# Side-chain changes in a minibinder against SecB

This site on the preprotein translocase subunit SecB poses a mixed chemical problem. A strand offers backbone hydrogen bonds, a neighbouring helix presents hydrophobic side chains, and prolines and polar groups lie around them. A binder has to cover the nonpolar surface while compensating any polar group that it takes away from water.

The target sequence is: MQVIGFNFTKISAKRELKIENYSQNTNIEFLDLEKEKIELLKDLDAIKIIFKYSVEYKSNKEKEKPCAELIFEGHIVLALSKKESSDILKSWKKKQIPPNIQISLFNLILKKCSPKAVYIADELNIPSPVPLPKITPKQKEE

The starting binder, of 78 residues, is: NEDEEEKIYLEAFELERKNGSTVTLYMIAKRRGNNLTIAISDEPDGPPYDVYTVNIADDADPLEIGRWFVLAFHDDLQ

Computed backbone of the complex, before any changes:
Amino acid sequence: MQVIGFNFTKISAKRELKIENYSQNTNIEFLDLEKEKIELLKDLDAIKIIFKYSVEYKSNKEKEKPCAELIFEGHIVLALSKKESSDILKSWKKKQIPPNIQISLFNLILKKCSPKAVYIADELNIPSPVPLPKITPKQKEE
Amino acid sequence: NEDEEEKIYLEAFELERKNGSTVTLYMIAKRRGNNLTIAISDEPDGPPYDVYTVNIADDADPLEIGRWFVLAFHDDLQ
Repeated sequence: MQVIGFNFTKISAKRELKIENYSQNTNIEFLDLEKEKIELLKDLDAIKIIFKYSVEYKSNKEKEKPCAELIFEGHIVLALSKKESSDILKSWKKKQIPPNIQISLFNLILKKCSPKAVYIADELNIPSPVPLPKITPKQKEE
Repeated sequence: NEDEEEKIYLEAFELERKNGSTVTLYMIAKRRGNNLTIAISDEPDGPPYDVYTVNIADDADPLEIGRWFVLAFHDDLQ
């Protein structure tokens, strides 16, 4: 499996004026998957996958409306073997992705989205959706 | 999804920091049908640092997927 394309189509963020007592959840969804009509080298198929990466910050008191959110949508194009292509298209009939491919997609989406989410969260003065390196006060260091 | 029972998977990971010391990360994966929630913490009973929600295939291994999120989380700390 090779990644031959990655493009964002939507980068969106908003917050309310006041954010308190929140919980956060990161959701990764695959919205659509289809075979592309792109000429590749022999024995390879191009599969396009539409994804959504979102982070929601919800008040612990009012869970129905998020008080902040980050949304990234985009496309991934994979070059797959004929076997991999057949497997993913078959799984997608049930709106599923084979676990080995799905794990690779999670890794790619996290790599592309996490730095942007950290940057945007800082710009909006909301907590980082991904922990940042820091010196943690700990027990004695002996 | 109707009355599917929630299945809970727990794993602790001992990972090496850049300075050679170790950190233990704790994963709680909760599966209900094709919905998987993965929470990562540095305390066995502490609040999680990160919570991820994903849809997974019928034959997916929640521990394998959760382990990958823990490894990605660890890479981001460094």

All structures and outcomes described here come from computation, and none from measurement. In the starting model, the binder's fourth strand pairs with the target strand at T26 and I28, the following loop meets target K94, Q96 and P99, and the binder's helix lies against target I103, F106 and L110. Each variant is made from, and compared with, the best design so far, called the incumbent. A change is carried forward only if it ranks higher.

## T53S

T53S, in the binder's fourth strand, leaves predicted affinity about the same. Serine keeps the hydrogen bond to target N25 and the backbone pairing with T26 and I28, and also touches N27. The threonine methyl group appears dispensable.

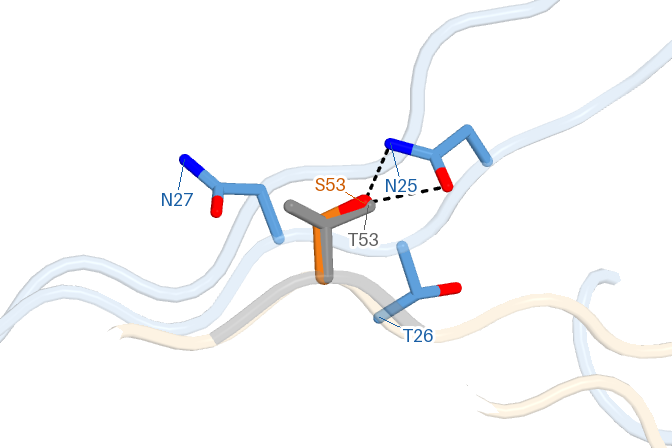
T53S beside target N25, T26 and N27, with the old side chain in gray, the new one in orange and target residues in blue. The close-ups each come from a single predicted structure, whose polar contacts are dashed; the text follows the consensus of the predictions, so the two can differ.

## D50Q

With D50Q, on the same strand, predicted affinity rises, and the variant becomes the incumbent. Aspartate rests against target P131; glutamine keeps that contact and adds a hydrogen bond to the backbone of P129. Its longer reach and ability to donate hydrogen bonds plausibly explain the gain. Binder V51 and F73 also gain contacts with target N25 and V130, respectively.

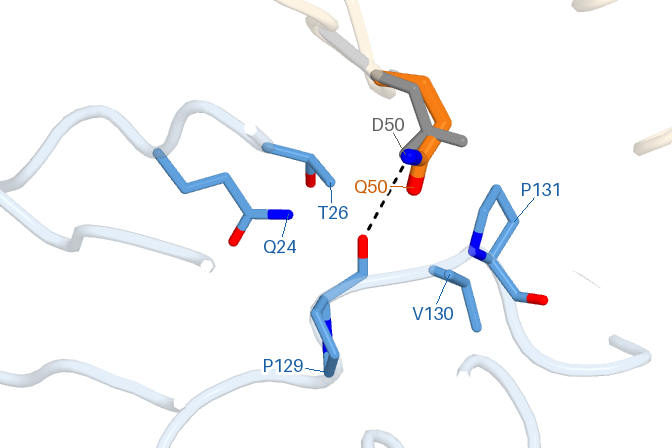
D50Q with target T26, P129, V130 and P131.

## F69I

F69I, in the binder's helix, ranks far lower. Phenylalanine lies against target I28, F106 and L110, bridging strand and helix, whereas the isoleucine variant cannot be placed reliably on the target. A shorter, branched side chain probably cannot span this patch.

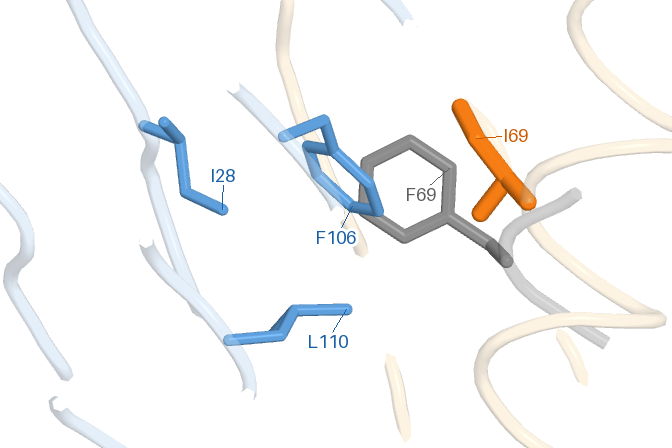
F69I with target I28, F106 and L110.

## V51H

The strand variant V51H ranks about level with the incumbent. Histidine retains valine's contact with target N25 and backbone pairing with T26, and adds a hydrogen bond to the backbone of Q24. That bond brings no evident benefit, perhaps because it merely replaces one with water.

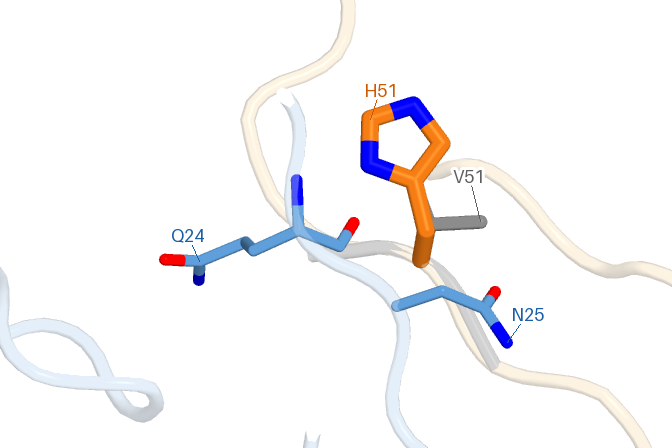
V51H beside target Q24 and N25.

## A60D

Predicted affinity falls steeply with A60D, in the loop before the binder's helix. Alanine sits against target P99, and with aspartate no dependable arrangement of the complex emerges. A larger, charged group is presumably costly to bury against the proline ring.

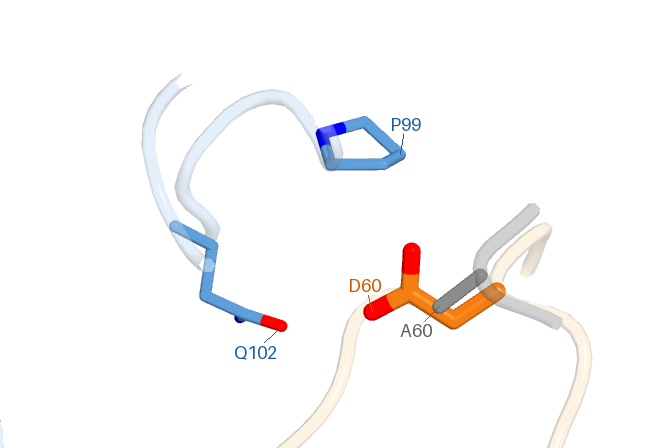
A60D near target P99 and Q102.

## N19D

N19D makes little difference in silico. This loop asparagine only grazes target Q139, and aspartate has no persistent contact, consistent with a position outside the main interface.

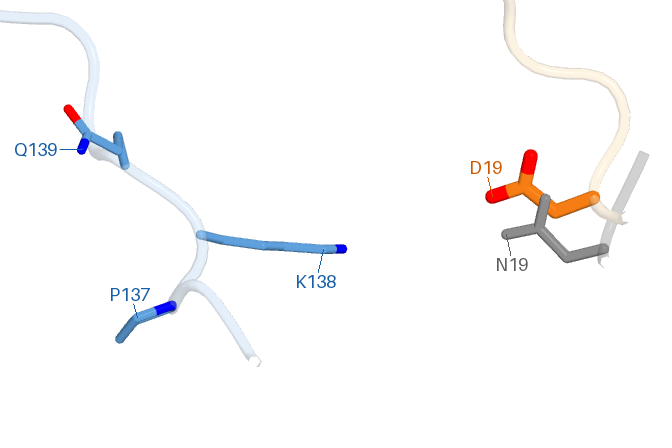
N19D with target P137, K138 and Q139.

## V54P

V54P underperforms by a wide margin in silico. Valine contacts target F106 from the fourth strand, while the proline variant has no reliably predicted binding geometry. Proline lacks an amide hydrogen and restricts the backbone, so it likely distorts the strand that pairs with the target.

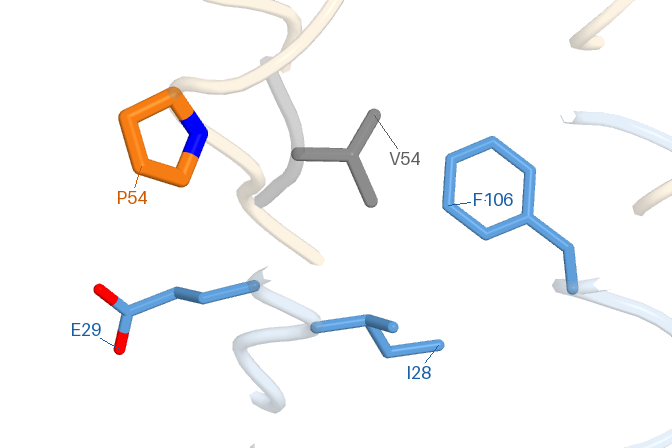
V54P, laid onto the earlier design's pose, with target I28, E29 and F106.

## W68S

The helix variant W68S outperforms the incumbent in silico and replaces it. Tryptophan lies against target I103 and N107, which serine scarcely reaches. Elsewhere, binder Q50 gains a hydrogen bond to target T26 but loses P131, and binder F73 loses target V130. Removing the bulky ring may let the binder settle differently, although the local contacts do not explain the gain.

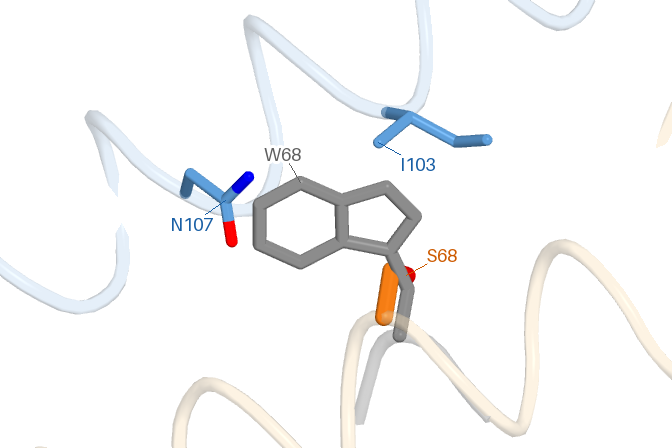
W68S opposite target I103 and N107.

## Y52H

Y52H causes a large decrease in predicted affinity. On the pairing strand, tyrosine's packing against target T26 gives way to a hydrogen bond from histidine. Binder Q50 loses its hydrogen bonds to target T26 and P129, despite some new packing by binder Q50 and F73. Histidine may compete with the glutamine for the same partner while covering less surface than tyrosine.

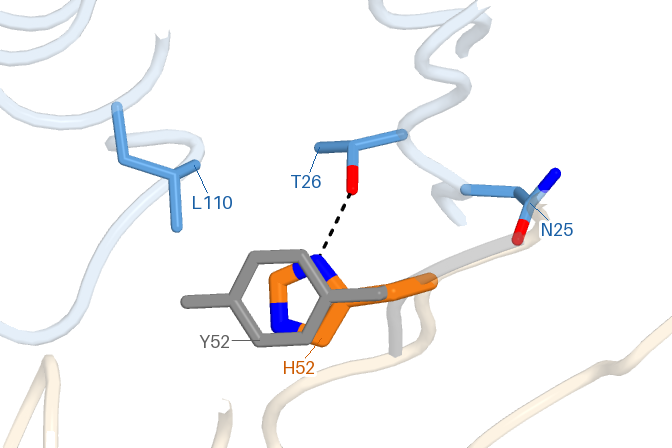
Y52H with target N25, T26 and L110.

## I56L

The loop variant I56L ranks lower. Isoleucine has only marginal contact with target Q102, as leucine does with Q96 and Q102. These contacts do not account for the loss; the altered branching may affect the binder's own packing.

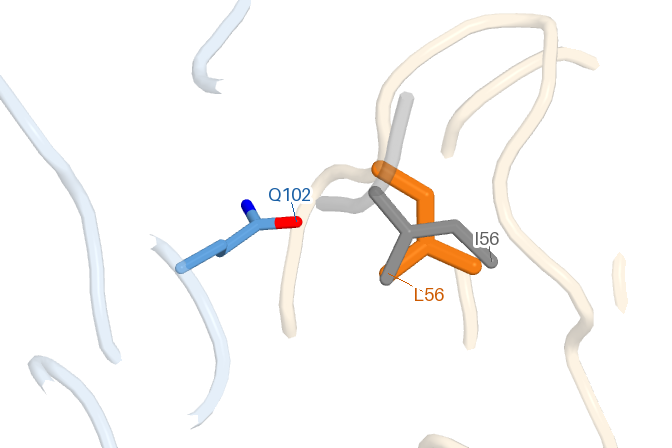
I56L near target Q102.

## D76L

Predicted affinity increases with D76L, which is carried forward. In the incumbent, this aspartate near the end of the helix has no lasting target contact, whereas leucine reaches target S114 and P115. Binder Y52 and A72 also gain contact with target L110, and binder I65 with target F106. Replacing the charge with a nonpolar group seems to extend the helix's hydrophobic face.

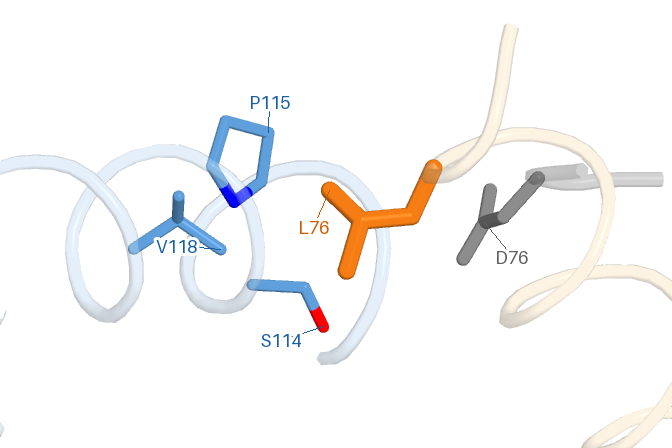
D76L with target S114, P115 and V118.

## Y49H

Y49H leaves the ranking essentially unchanged. Tyrosine, in the fourth strand, rests on target P131, while histidine only brushes Q24 and P131. Close aromatic packing on this proline appears unnecessary.

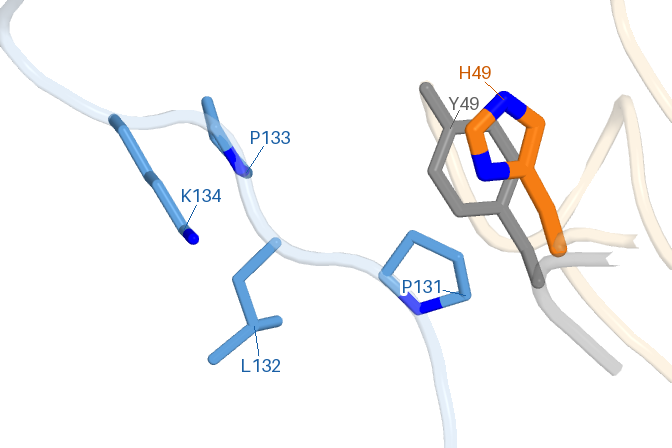
Y49H beside target P131, L132, P133 and K134.

## D58Y

With D58Y, predicted affinity falls sharply. The loop aspartate forms a salt bridge with target K94 and hydrogen bonds to Q96 through both backbone and side chain. Tyrosine merely leans on Q96, and binder A57 and D59 lose contact with target P99. The polar interactions probably anchor the loop in a way that a neutral ring cannot.

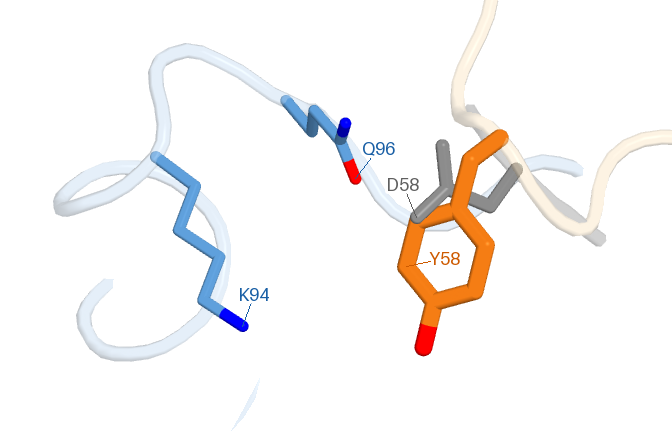
D58Y with target K94 and Q96.

## I56Y

I56Y ranks far below the incumbent. Tyrosine, like isoleucine, hardly meets target Q102, but binder A72 and L76 lose their respective contacts with target L110 and P115. Together with I56L, this suggests that isoleucine's shape supports the loop and, indirectly, the position of the helix.

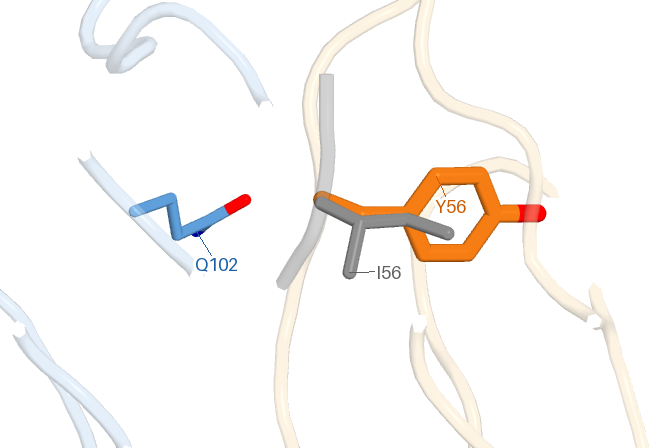
I56Y near target Q102.

## T53I

Predicted affinity holds roughly steady with T53I. Isoleucine trades the hydrogen bond to target N25 for packing against N25 and N27, while backbone pairing with T26 and I28 persists. Since serine is also tolerated, the backbone seems to make the main contribution here.

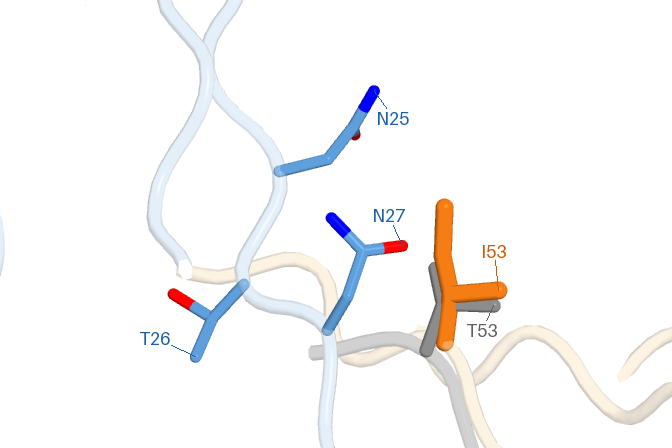
T53I beside target N25, T26 and N27.

## Y49I

Y49I ranks higher and becomes the incumbent. Both side chains lie against target P131. Binder V51 gains contact with target N25, while the binder's helix loses some packing against target F106, L110 and P115, so the contacts offer no clear explanation. Isoleucine favors strand geometry and may stabilize this segment while keeping the proline contact that histidine weakens.

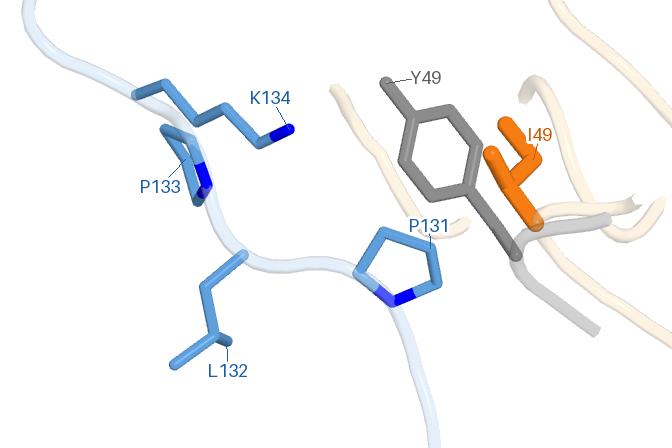
Y49I beside target P131, L132, P133 and K134.

## I28T

I28T, in the binder's second strand, performs much like the incumbent in silico. Neither side chain makes sustained contact with the target, so the added polarity probably has little bearing on the interface.

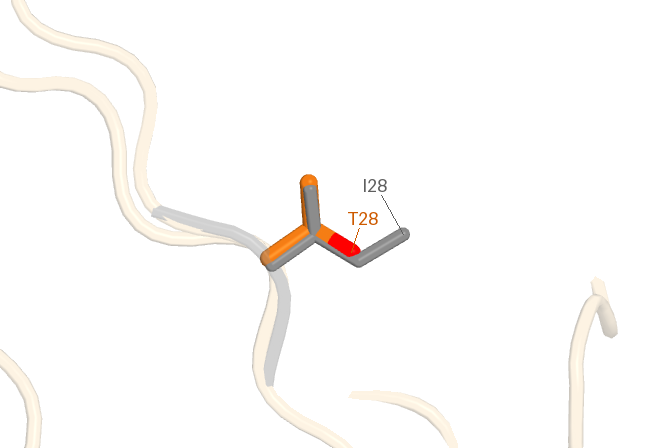
I28T in the binder, with no target residue close enough to be drawn.

## F69Y

F69Y greatly underperforms in silico. Of phenylalanine's partners, target I28, F106 and L110, tyrosine keeps only F106. Neighbouring contacts rearrange, with binder V54 losing target F106 and binder Q50 losing its hydrogen bond to target P129. The added hydroxyl likely fits poorly in this nonpolar patch. Taken with F69I, the result points to a need for both the shape and the hydrophobicity of phenylalanine.

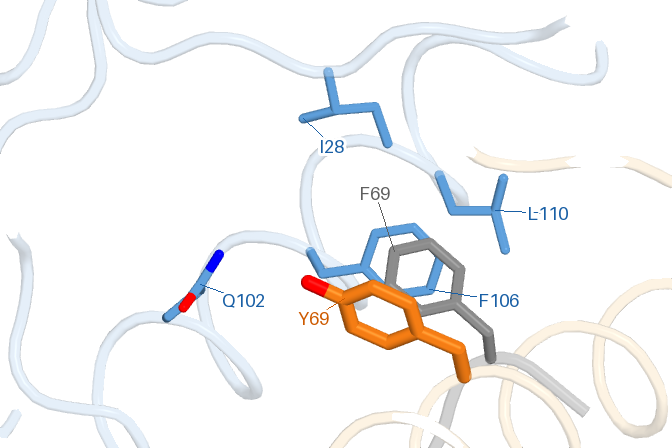
F69Y with target I28, Q102, F106 and L110.

## Y49I, D50Q, W68S and D76L together

The best design of the series carries these four changes. It ranks far higher than the start, and its interface is predicted with confidence.

Its sequence is: NEDEEEKIYLEAFELERKNGSTVTLYMIAKRRGNNLTIAISDEPDGPPIQVYTVNIADDADPLEIGRSFVLAFHDLLQ

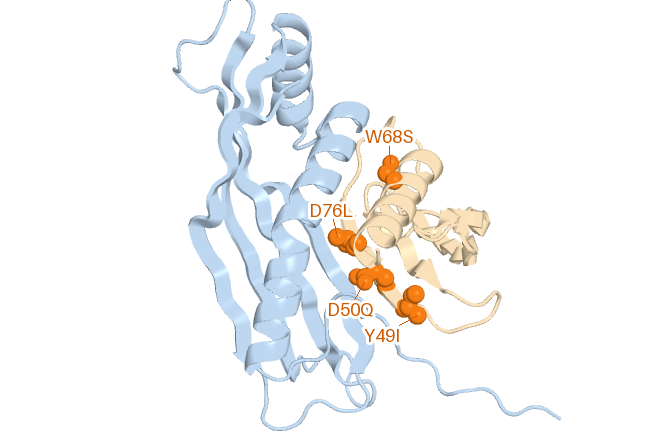
The whole final complex, with the target in pale blue, the binder in pale orange and side chains that differ from the start as orange spheres.

The predictions favor a binder strand paired with target T26 and I28, beside a hydrophobic centre where binder F69 spans target I28, F106 and L110. Along that strand, they favor isoleucine at 49, a hydrogen-bonding glutamine at 50, tyrosine at 52 and valine at 54. Positions 51 and 53 pair through their backbones and accept the alternatives tried. In the binder's loop, the preferred residues are isoleucine at 56, aspartate at 58 facing target K94 and Q96, and a small alanine at 60 against target P99. On its helix, small serine is favored over tryptophan at 68, and nonpolar leucine over aspartate at 76.

The same predictions argue against histidine at binder position 52, proline at 54, leucine or tyrosine at 56, a neutral ring in place of the charge at 58, a carboxylate at 60, and either a shorter or a more polar side chain at 69.